# Antibody side chains against a charged helical surface of a NifU-like protein

This site asks a binder to handle charge and grease together. Its helices place arginines and glutamates beside leucines, and neighbouring loops expose backbone groups that need hydrogen-bond partners. The target is a NIF system FeS cluster assembly NifU N-terminal domain-containing protein from Gammaproteobacteria, possibly just one domain of it.

Target sequence: MEYWEQKPRFEIKEDGTIVSRMGTQTNCGGIASIRVRLARTTGTGITFCATQKPDWEGGKFGALVPGSAMPSSMREAVFEGAQAAYQRLGLNEGFLFELIEALVHPSDARDSKFRLAGEQAFTRWIEQQA

Starting antibody Fv: VH: QVQLQQSGPELVRPGASVKMSCKASGYTVNFFVDHWVKQRPGQALEWIGMINSRGGRTTLNQKFRGKATLNVDKSSNTAYMQLSSLTSEDSAVYYCARPQSLLMYWGQGTTLTVSS VL: DIQMTQSPASLSASVGETVTITCRASENIRDYLTWYQQKQGKSPQLLVYNADILAEGVPSRFSGSGSGTQFSLKINSLQPEDFGGYFCQHHKTPPLTFGGGTKLEVK

Structure prediction before any mutation:
Amino acid sequence: MEYWEQKPRFEIKEDGTIVSRMGTQTNCGGIASIRVRLARTTGTGITFCATQKPDWEGGKFGALVPGSAMPSSMREAVFEGAQAAYQRLGLNEGFLFELIEALVHPSDARDSKFRLAGEQAFTRWIEQQA
Amino acid sequence: QVQLQQSGPELVRPGASVKMSCKASGYTVNFFVDHWVKQRPGQALEWIGMINSRGGRTTLNQKFRGKATLNVDKSSNTAYMQLSSLTSEDSAVYYCARPQSLLMYWGQGTTLTVSS
Amino acid sequence: DIQMTQSPASLSASVGETVTITCRASENIRDYLTWYQQKQGKSPQLLVYNADILAEGVPSRFSGSGSGTQFSLKINSLQPEDFGGYFCQHHKTPPLTFGGGTKLEVK
């Protein structure tokens, strides 16, 4: 088993950010790991953004990247997953979904697992909201 | 462990209404979506609809509009389905199901028999 | 509405055989496909969610695959407890329709 499989699929960190992980290296469908921040807002729908790091020059200590530096298809998949969850849950409130960073594995990253990671992040976070 | 407990079997006459319930235990979420599913003996599952616990928003399969009415009591973690104007076609097992943490949990089913 | 076409409707096989059950969606549902097992007189039990992720406790001889409109459930080396009913369901947009089911029977 890869060490990454020993980490929980969903975790709310002490700073309130959320880590969402999907897939394993033994799953031919790929792997994804994201860290996000979710909050209630006014209005309806989800406002999506990705954390910028203007001085980032590429992965220096592994595959962790700021949300804005993810391959665009994977970032869009994260947002699509969260949007799909919003619709399936029948929500009509406002939320902010900020993609802070992701672990983009050089060979095992897949859009489909990032979509699931986004879906999990939103779904499990909303389940805990009062 | 999420557990869904449905109300007991019902034997009713044609034209009557029936209300069945689905109560959850074993989880700490403050928001849920409850789905209802029909299965006649030896037949495939039919999705009836869903209701969320935040504001009671309901989405029904068009086939069941006018037949099924969904309600929720968030404080007791209980969802309800009322079936009206019952006919023999409504005789079936009715399941509740709830997605939680991207999994799907099912109740044990409520058997409804509509008999003259 | 999205229609789910499941095949075969029934399937006879012996213990130790490998079988494959398929579902086809009438439109692209990406990976929003779930497989259930249903034993006679029991409620459905989750096998595979989102096309290819095994639920907790499901034996590794089960595997799901597919995306878009074409999906498969494969059961390697059938065991006696694997005989029963199998259903797919999509969860892309309401109504969340089911496939017609497959009865897997011992030969």

All structures and binding changes here come from a prediction model, with no laboratory measurement. H: and L: mark the antibody's heavy and light chains, each numbered sequentially, and unprefixed residues belong to the target. Each design is built on and compared with the working design, the best so far.

## Design 1

The mutations are S to A at position H:101, L to D at H:102, D to L at L:31 and Y to L at L:32. Predicted binding is much weaker.

In CDR-H3, H:S101 hydrogen-bonds to E127 and H:L102 rests against E119 and Q120. In CDR-L1, L:Y32 lies on A84 and R115, which L:D31 only grazes. The model cannot place the variant reliably, but losing a hydroxyl and bringing aspartate toward E119 are plausible costs.

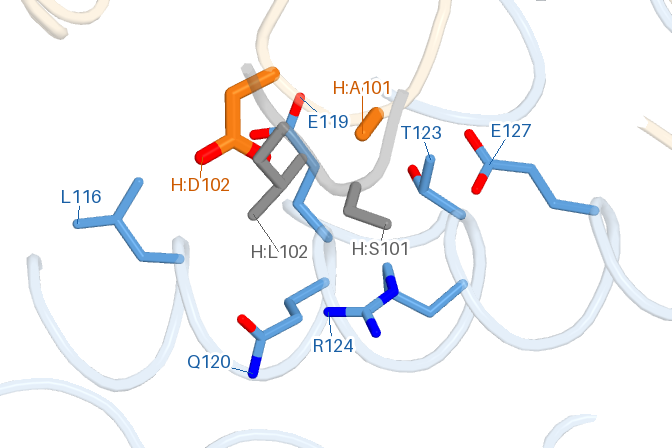
S to A at H:101 and L to D at H:102 near E119, Q120 and E127, with old side chains gray, new ones orange and target residues blue. In every panel, a dashed line is a polar contact in that particular model; some don't hold up in repeat predictions, and the text doesn't count them.

## Design 2

V to K at position H:33 comes with Y to L at L:32. The pair falls far behind in the prediction.

No dependable complex emerges. H:V33 in CDR-H1 normally touches L89, a hydrophobic partner probably ill suited to lysine, and L:32 again loses the ring that covers A84 and R115.

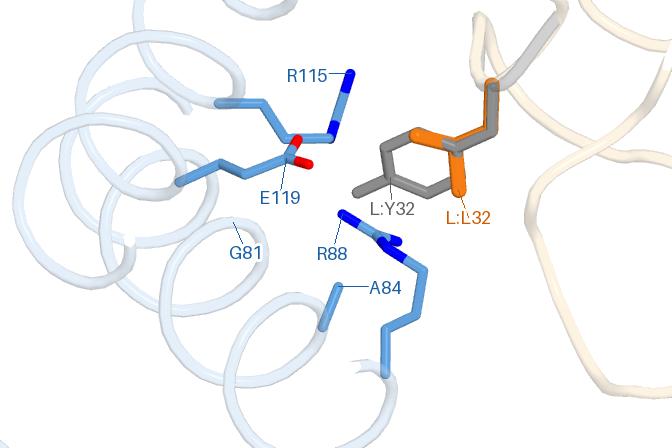
Y to L at L:32, laid onto the earlier design's pose, near A84 and R115.

## Design 3

With F to R at position H:31 and L to G at H:102, the antibody is far less likely to bind, by the model.

The starting H:F31 sits against L89 and L91. Arginine would bring charge to these leucines, while glycine removes the side chain facing E119 and Q120. Either could explain why the binding geometry becomes uncertain.

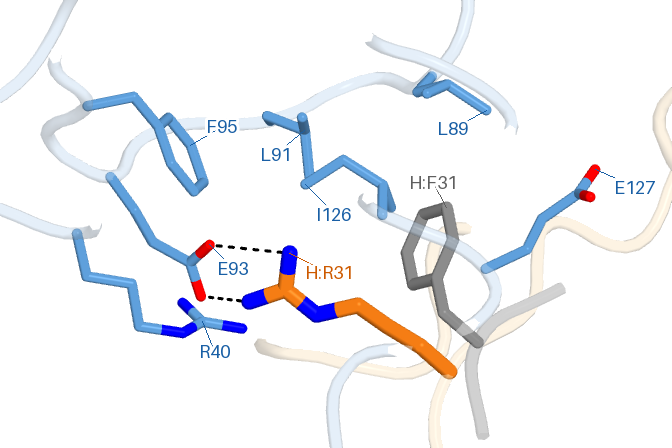
F to R at H:31 near L89, L91 and I126.

## Design 4

This design combines V to Y at position H:29, F to I at H:31, Y to N at L:32 and D to E at L:52. The predicted loss is large.

H:V29 touches E127, and L:D52 in CDR-L2 forms a salt bridge with K113. Both grow, while the rings facing L89 and R115 disappear. With no trustworthy placement, the cause stays unresolved.

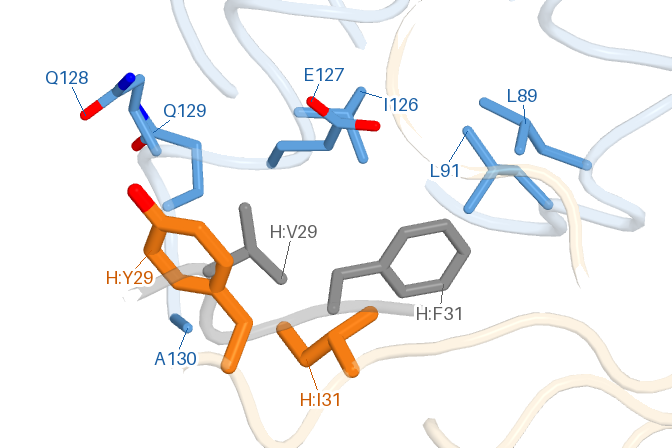
F to I at H:31 and V to Y at H:29 near L89, L91 and E127.

## Design 5

S to P at position H:101 joins N to S at L:50. The modelled interaction gets much weaker.

Proline has neither a hydroxyl nor a backbone NH, so it probably cannot reproduce serine's bonding to E127. The shorter L:S50 may also fall short of L116, which asparagine touches. The model settles on no clear arrangement.

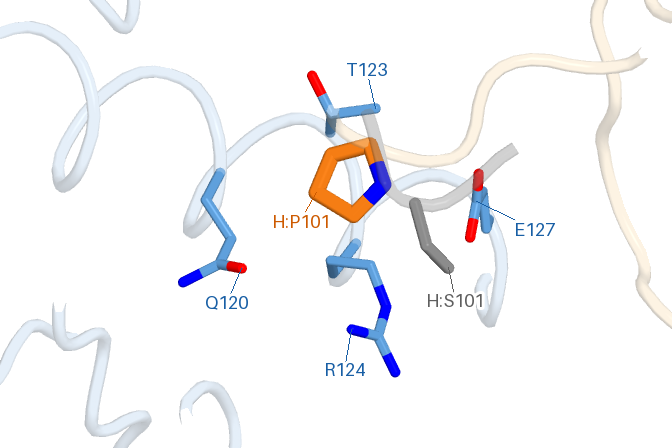
S to P at H:101 near R124 and E127.

## Design 6

In CDR-H2, the mutations are R to N at position H:54 and R to Y at H:57. This design comes out far behind in the prediction.

H:R54 pairs with E93 and bonds to the A130 backbone, though it sits near the like-charged R40. H:R57 touches G90 and bonds to the L91 backbone. The variant docks unconvincingly, perhaps because neither replacement makes up for these contacts.

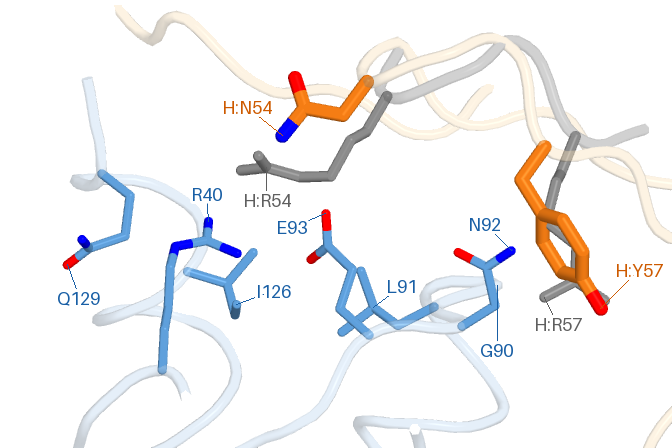
R to N at H:54 and R to Y at H:57 near R40, L91 and E93.

## Design 7

N to K at position H:30, R to H at L:30 and P to A at L:94 together give a predicted gain. This becomes the working design.

H:N30 touches only A130, whereas lysine lies along Q128, Q129 and A130. The backbones of H:K30 and H:F31 now bond to that of E127, which may secure the target's tail. L:H30 gives up a salt bridge with E80 but removes the arginine crowding R115. L:94 has no lasting contact either way.

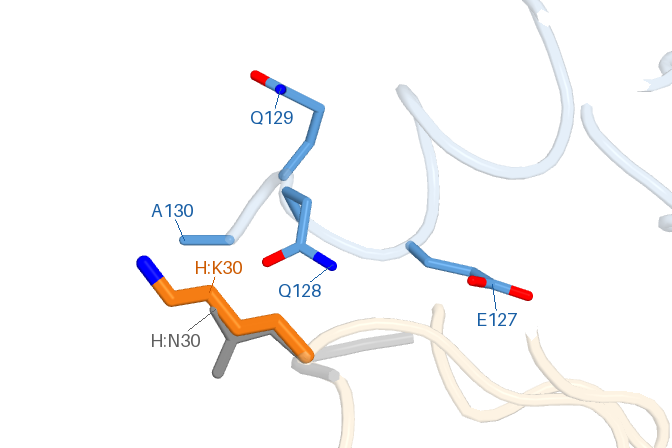
N to K at H:30 beside E127, Q128, Q129 and A130.

## Design 8

The mutations are Y to E at position L:49 and H to E at L:91. Predicted binding weakens sharply.

The framework residue L:Y49 hydrogen-bonds to R9, and L:H91 in CDR-L3 now just brushes R88. Glutamates might seem good partners for these arginines, yet no reliable complex forms. The contacts do not explain this.

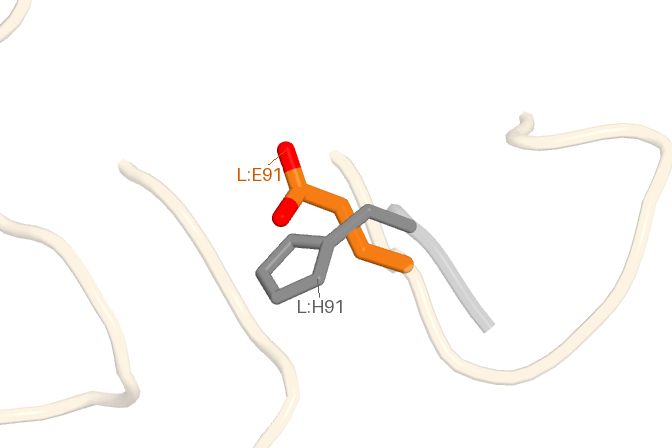
H to E at L:91, with no target residue close enough to be drawn.

## Design 9

K to Q at position H:30, H to E at L:30 and D to N at L:52 make binding much less likely, by the model.

H:K30 loses its charge beside the tail, L:D52 loses the charge that pairs with K113, and an acid replaces the histidine skimming R115. Every mutation shifts charge, but the placement is too uncertain to show which matters.

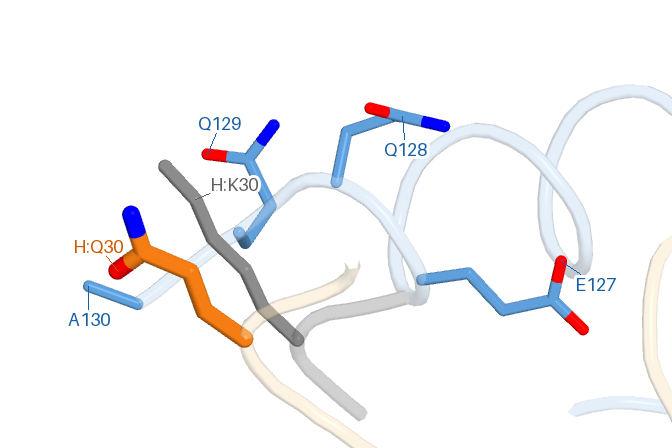
K to Q at H:30 beside E127 through A130.

## Design 10

S to D at position H:101 is paired with Y to F at L:32. The modelled interaction gets stronger, and both are carried forward.

Aspartate turns serine's hydrogen bond to R124 into a salt bridge and keeps the backbone bond to E127, despite the like charge. L:Y32 at this stage touches only R115, while phenylalanine also covers G81 and A84, small residues that plausibly suit a nonpolar ring. L:H91 gains contact with R88 and a bond to E119, although H:F31 loses its backbone bond.

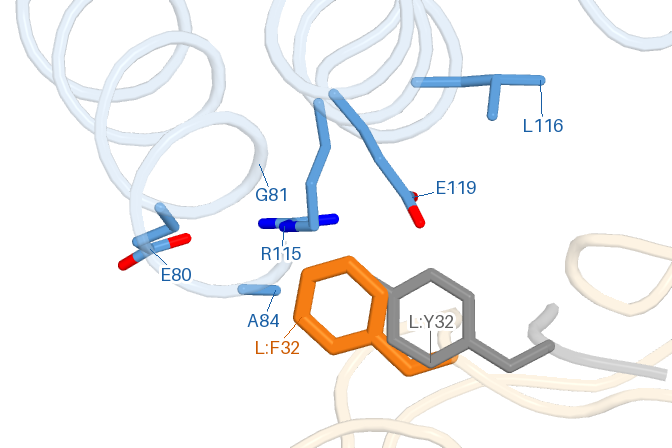
Y to F at L:32 near G81, A84 and R115.

## Design 11

With Q to H at position H:100 and T to N at L:93, predicted binding is stronger. The working design takes both.

Glutamine hardly reaches E127, but histidine hydrogen-bonds to it. L:N93 trades threonine's hydrogen bond to Q87 for simple packing. Elsewhere, H:H35 and H:P99 engage R88 as H:M50 leaves it, and H:D101 no longer crowds E127. The benefit may lie in this wider resettling.

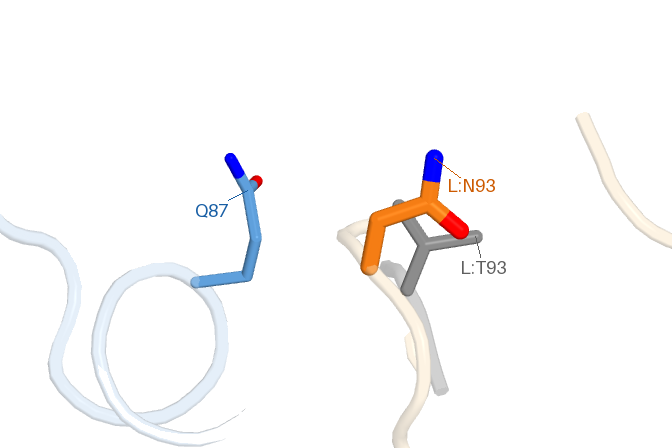
T to N at L:93 beside Q87.

## Design 12

The mutations are K to Y at position H:30, M to L at H:50, D to N at H:101 and H to F at L:91. A large predicted loss follows.

H:Y30 still covers the tail but lacks the backbone bond to E127, and H:L50 loosens the contact with G90. H:N101 exchanges salt bridges to R9 and R124 for a hydrogen bond to R124. L:F91 stays against R88 but cannot bond to E119. Packing largely survives, suggesting that the lost polar links matter.

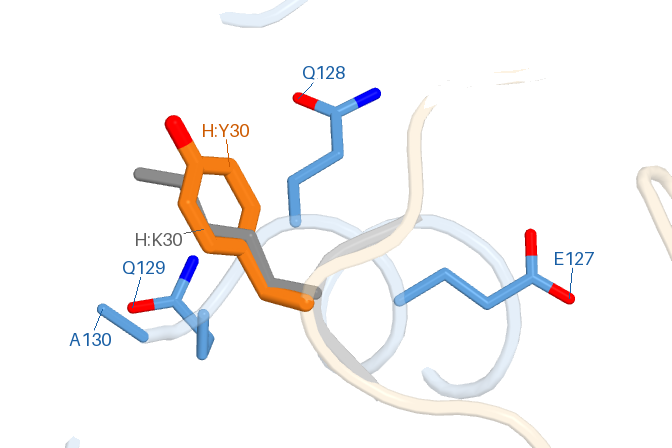
K to Y at H:30 beside Q128, Q129 and A130.

## Design 13

F to V at position H:31, R to M at H:54, R to K at H:57 and K to H at L:92 come out ahead in the prediction. This is the new working design.

H:V31 leaves L89 and L91, lying against I126, E127 and Q129 with the backbone bond to E127 in place. H:M54 gives up the E93 salt bridge, ends the repulsion with R40 and packs against F95, I126 and Q129. The smaller valine may make room for methionine, a pairing absent from designs 4 and 6. H:K57 still touches N92, and L:92 remains marginal.

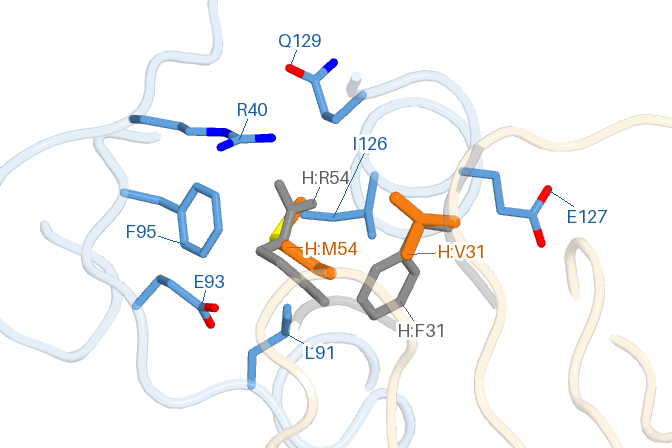
R to M at H:54 and F to V at H:31 near F95, I126 and Q129.

## Design 14

V to W at position H:33 accompanies N to Y at L:50. The modelled interaction is far weaker.

H:V33 touches L89, while L:N50 touches L116 and bonds to E119. Large rings may not fit these spaces, though the model offers no firm structure to confirm it.

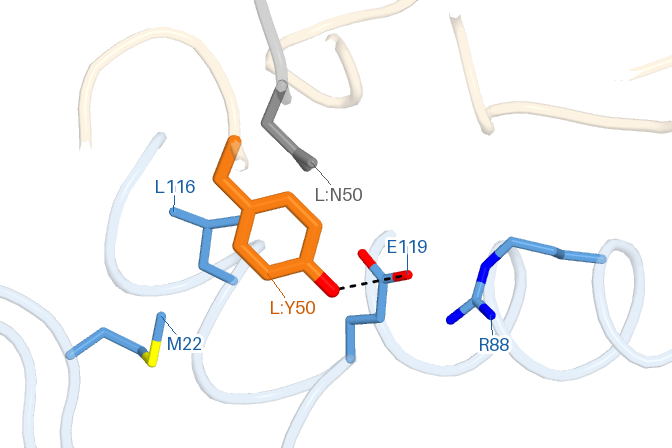
N to Y at L:50 near L116 and E119.

## Design 15

V to L at position H:29 and D to T at H:101 leave the antibody much less likely to bind, by the model.

Leucine keeps valine's contact with E127. Threonine retains the backbone bond to E127 but loses the R124 salt bridge, a plausible cost. H:V31 also disengages from E127, and H:H35 stops packing against R88.

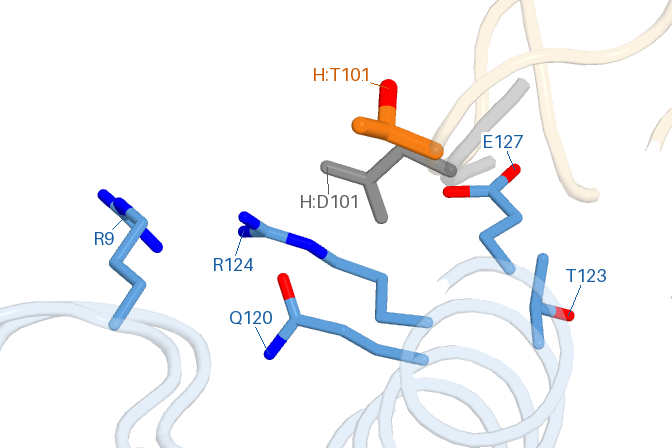
D to T at H:101 near R124 and E127.

## What the target asks of a binder

Design 13 is the best overall, with predicted binding far stronger than the start and a confidently modelled interface. It carries the mutations of designs 7, 10, 11 and 13.

Final sequences: VH: QVQLQQSGPELVRPGASVKMSCKASGYTVKVFVDHWVKQRPGQALEWIGMINSMGGKTTLNQKFRGKATLNVDKSSNTAYMQLSSLTSEDSAVYYCARPHDLLMYWGQGTTLTVSS VL: DIQMTQSPASLSASVGETVTITCRASENIHDFLTWYQQKQGKSPQLLVYNADILAEGVPSRFSGSGSGTQFSLKINSLQPEDFGGYFCQHHHNAPLTFGGGTKLEVK

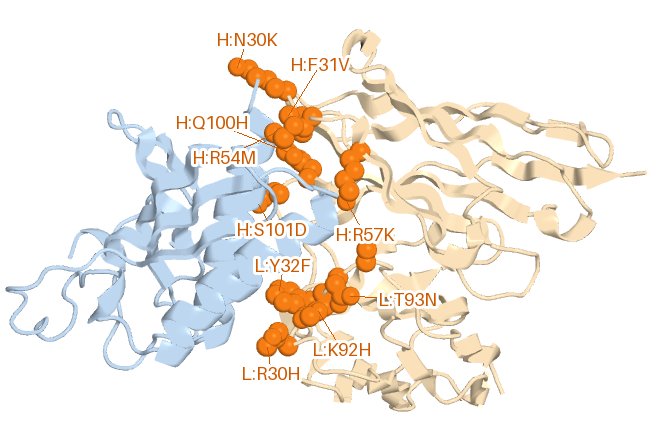
The final complex, with the target pale blue, the binder pale orange and side chains that differ from the start as orange spheres.

Mutations always come in groups here, so preferences at single positions are inferences. Around the target's last helix, the predictions favor aspartate at H:101 for R124, histidine at H:100 for E127, and lysine at H:30 with valine at H:31, both bonding to the E127 backbone.

They also favor nonpolar side chains of moderate size: methionine at H:54 against F95 and I126, valine at H:33 against L89, and leucine at H:102 against M22 and L116. In the light chain, they favor phenylalanine at L:32 over G81, A84 and R115, with hydrogen-bonding side chains at L:50 and L:91 for E119.

The predictions argue against removing the L:32 ring, neutralizing H:D101, putting charge against L89, or adding bulk at H:33 and L:50. A salt bridge alone does not justify a residue, since both arginines that pair with an acid while crowding a target arginine are replaced in designs with predicted gains.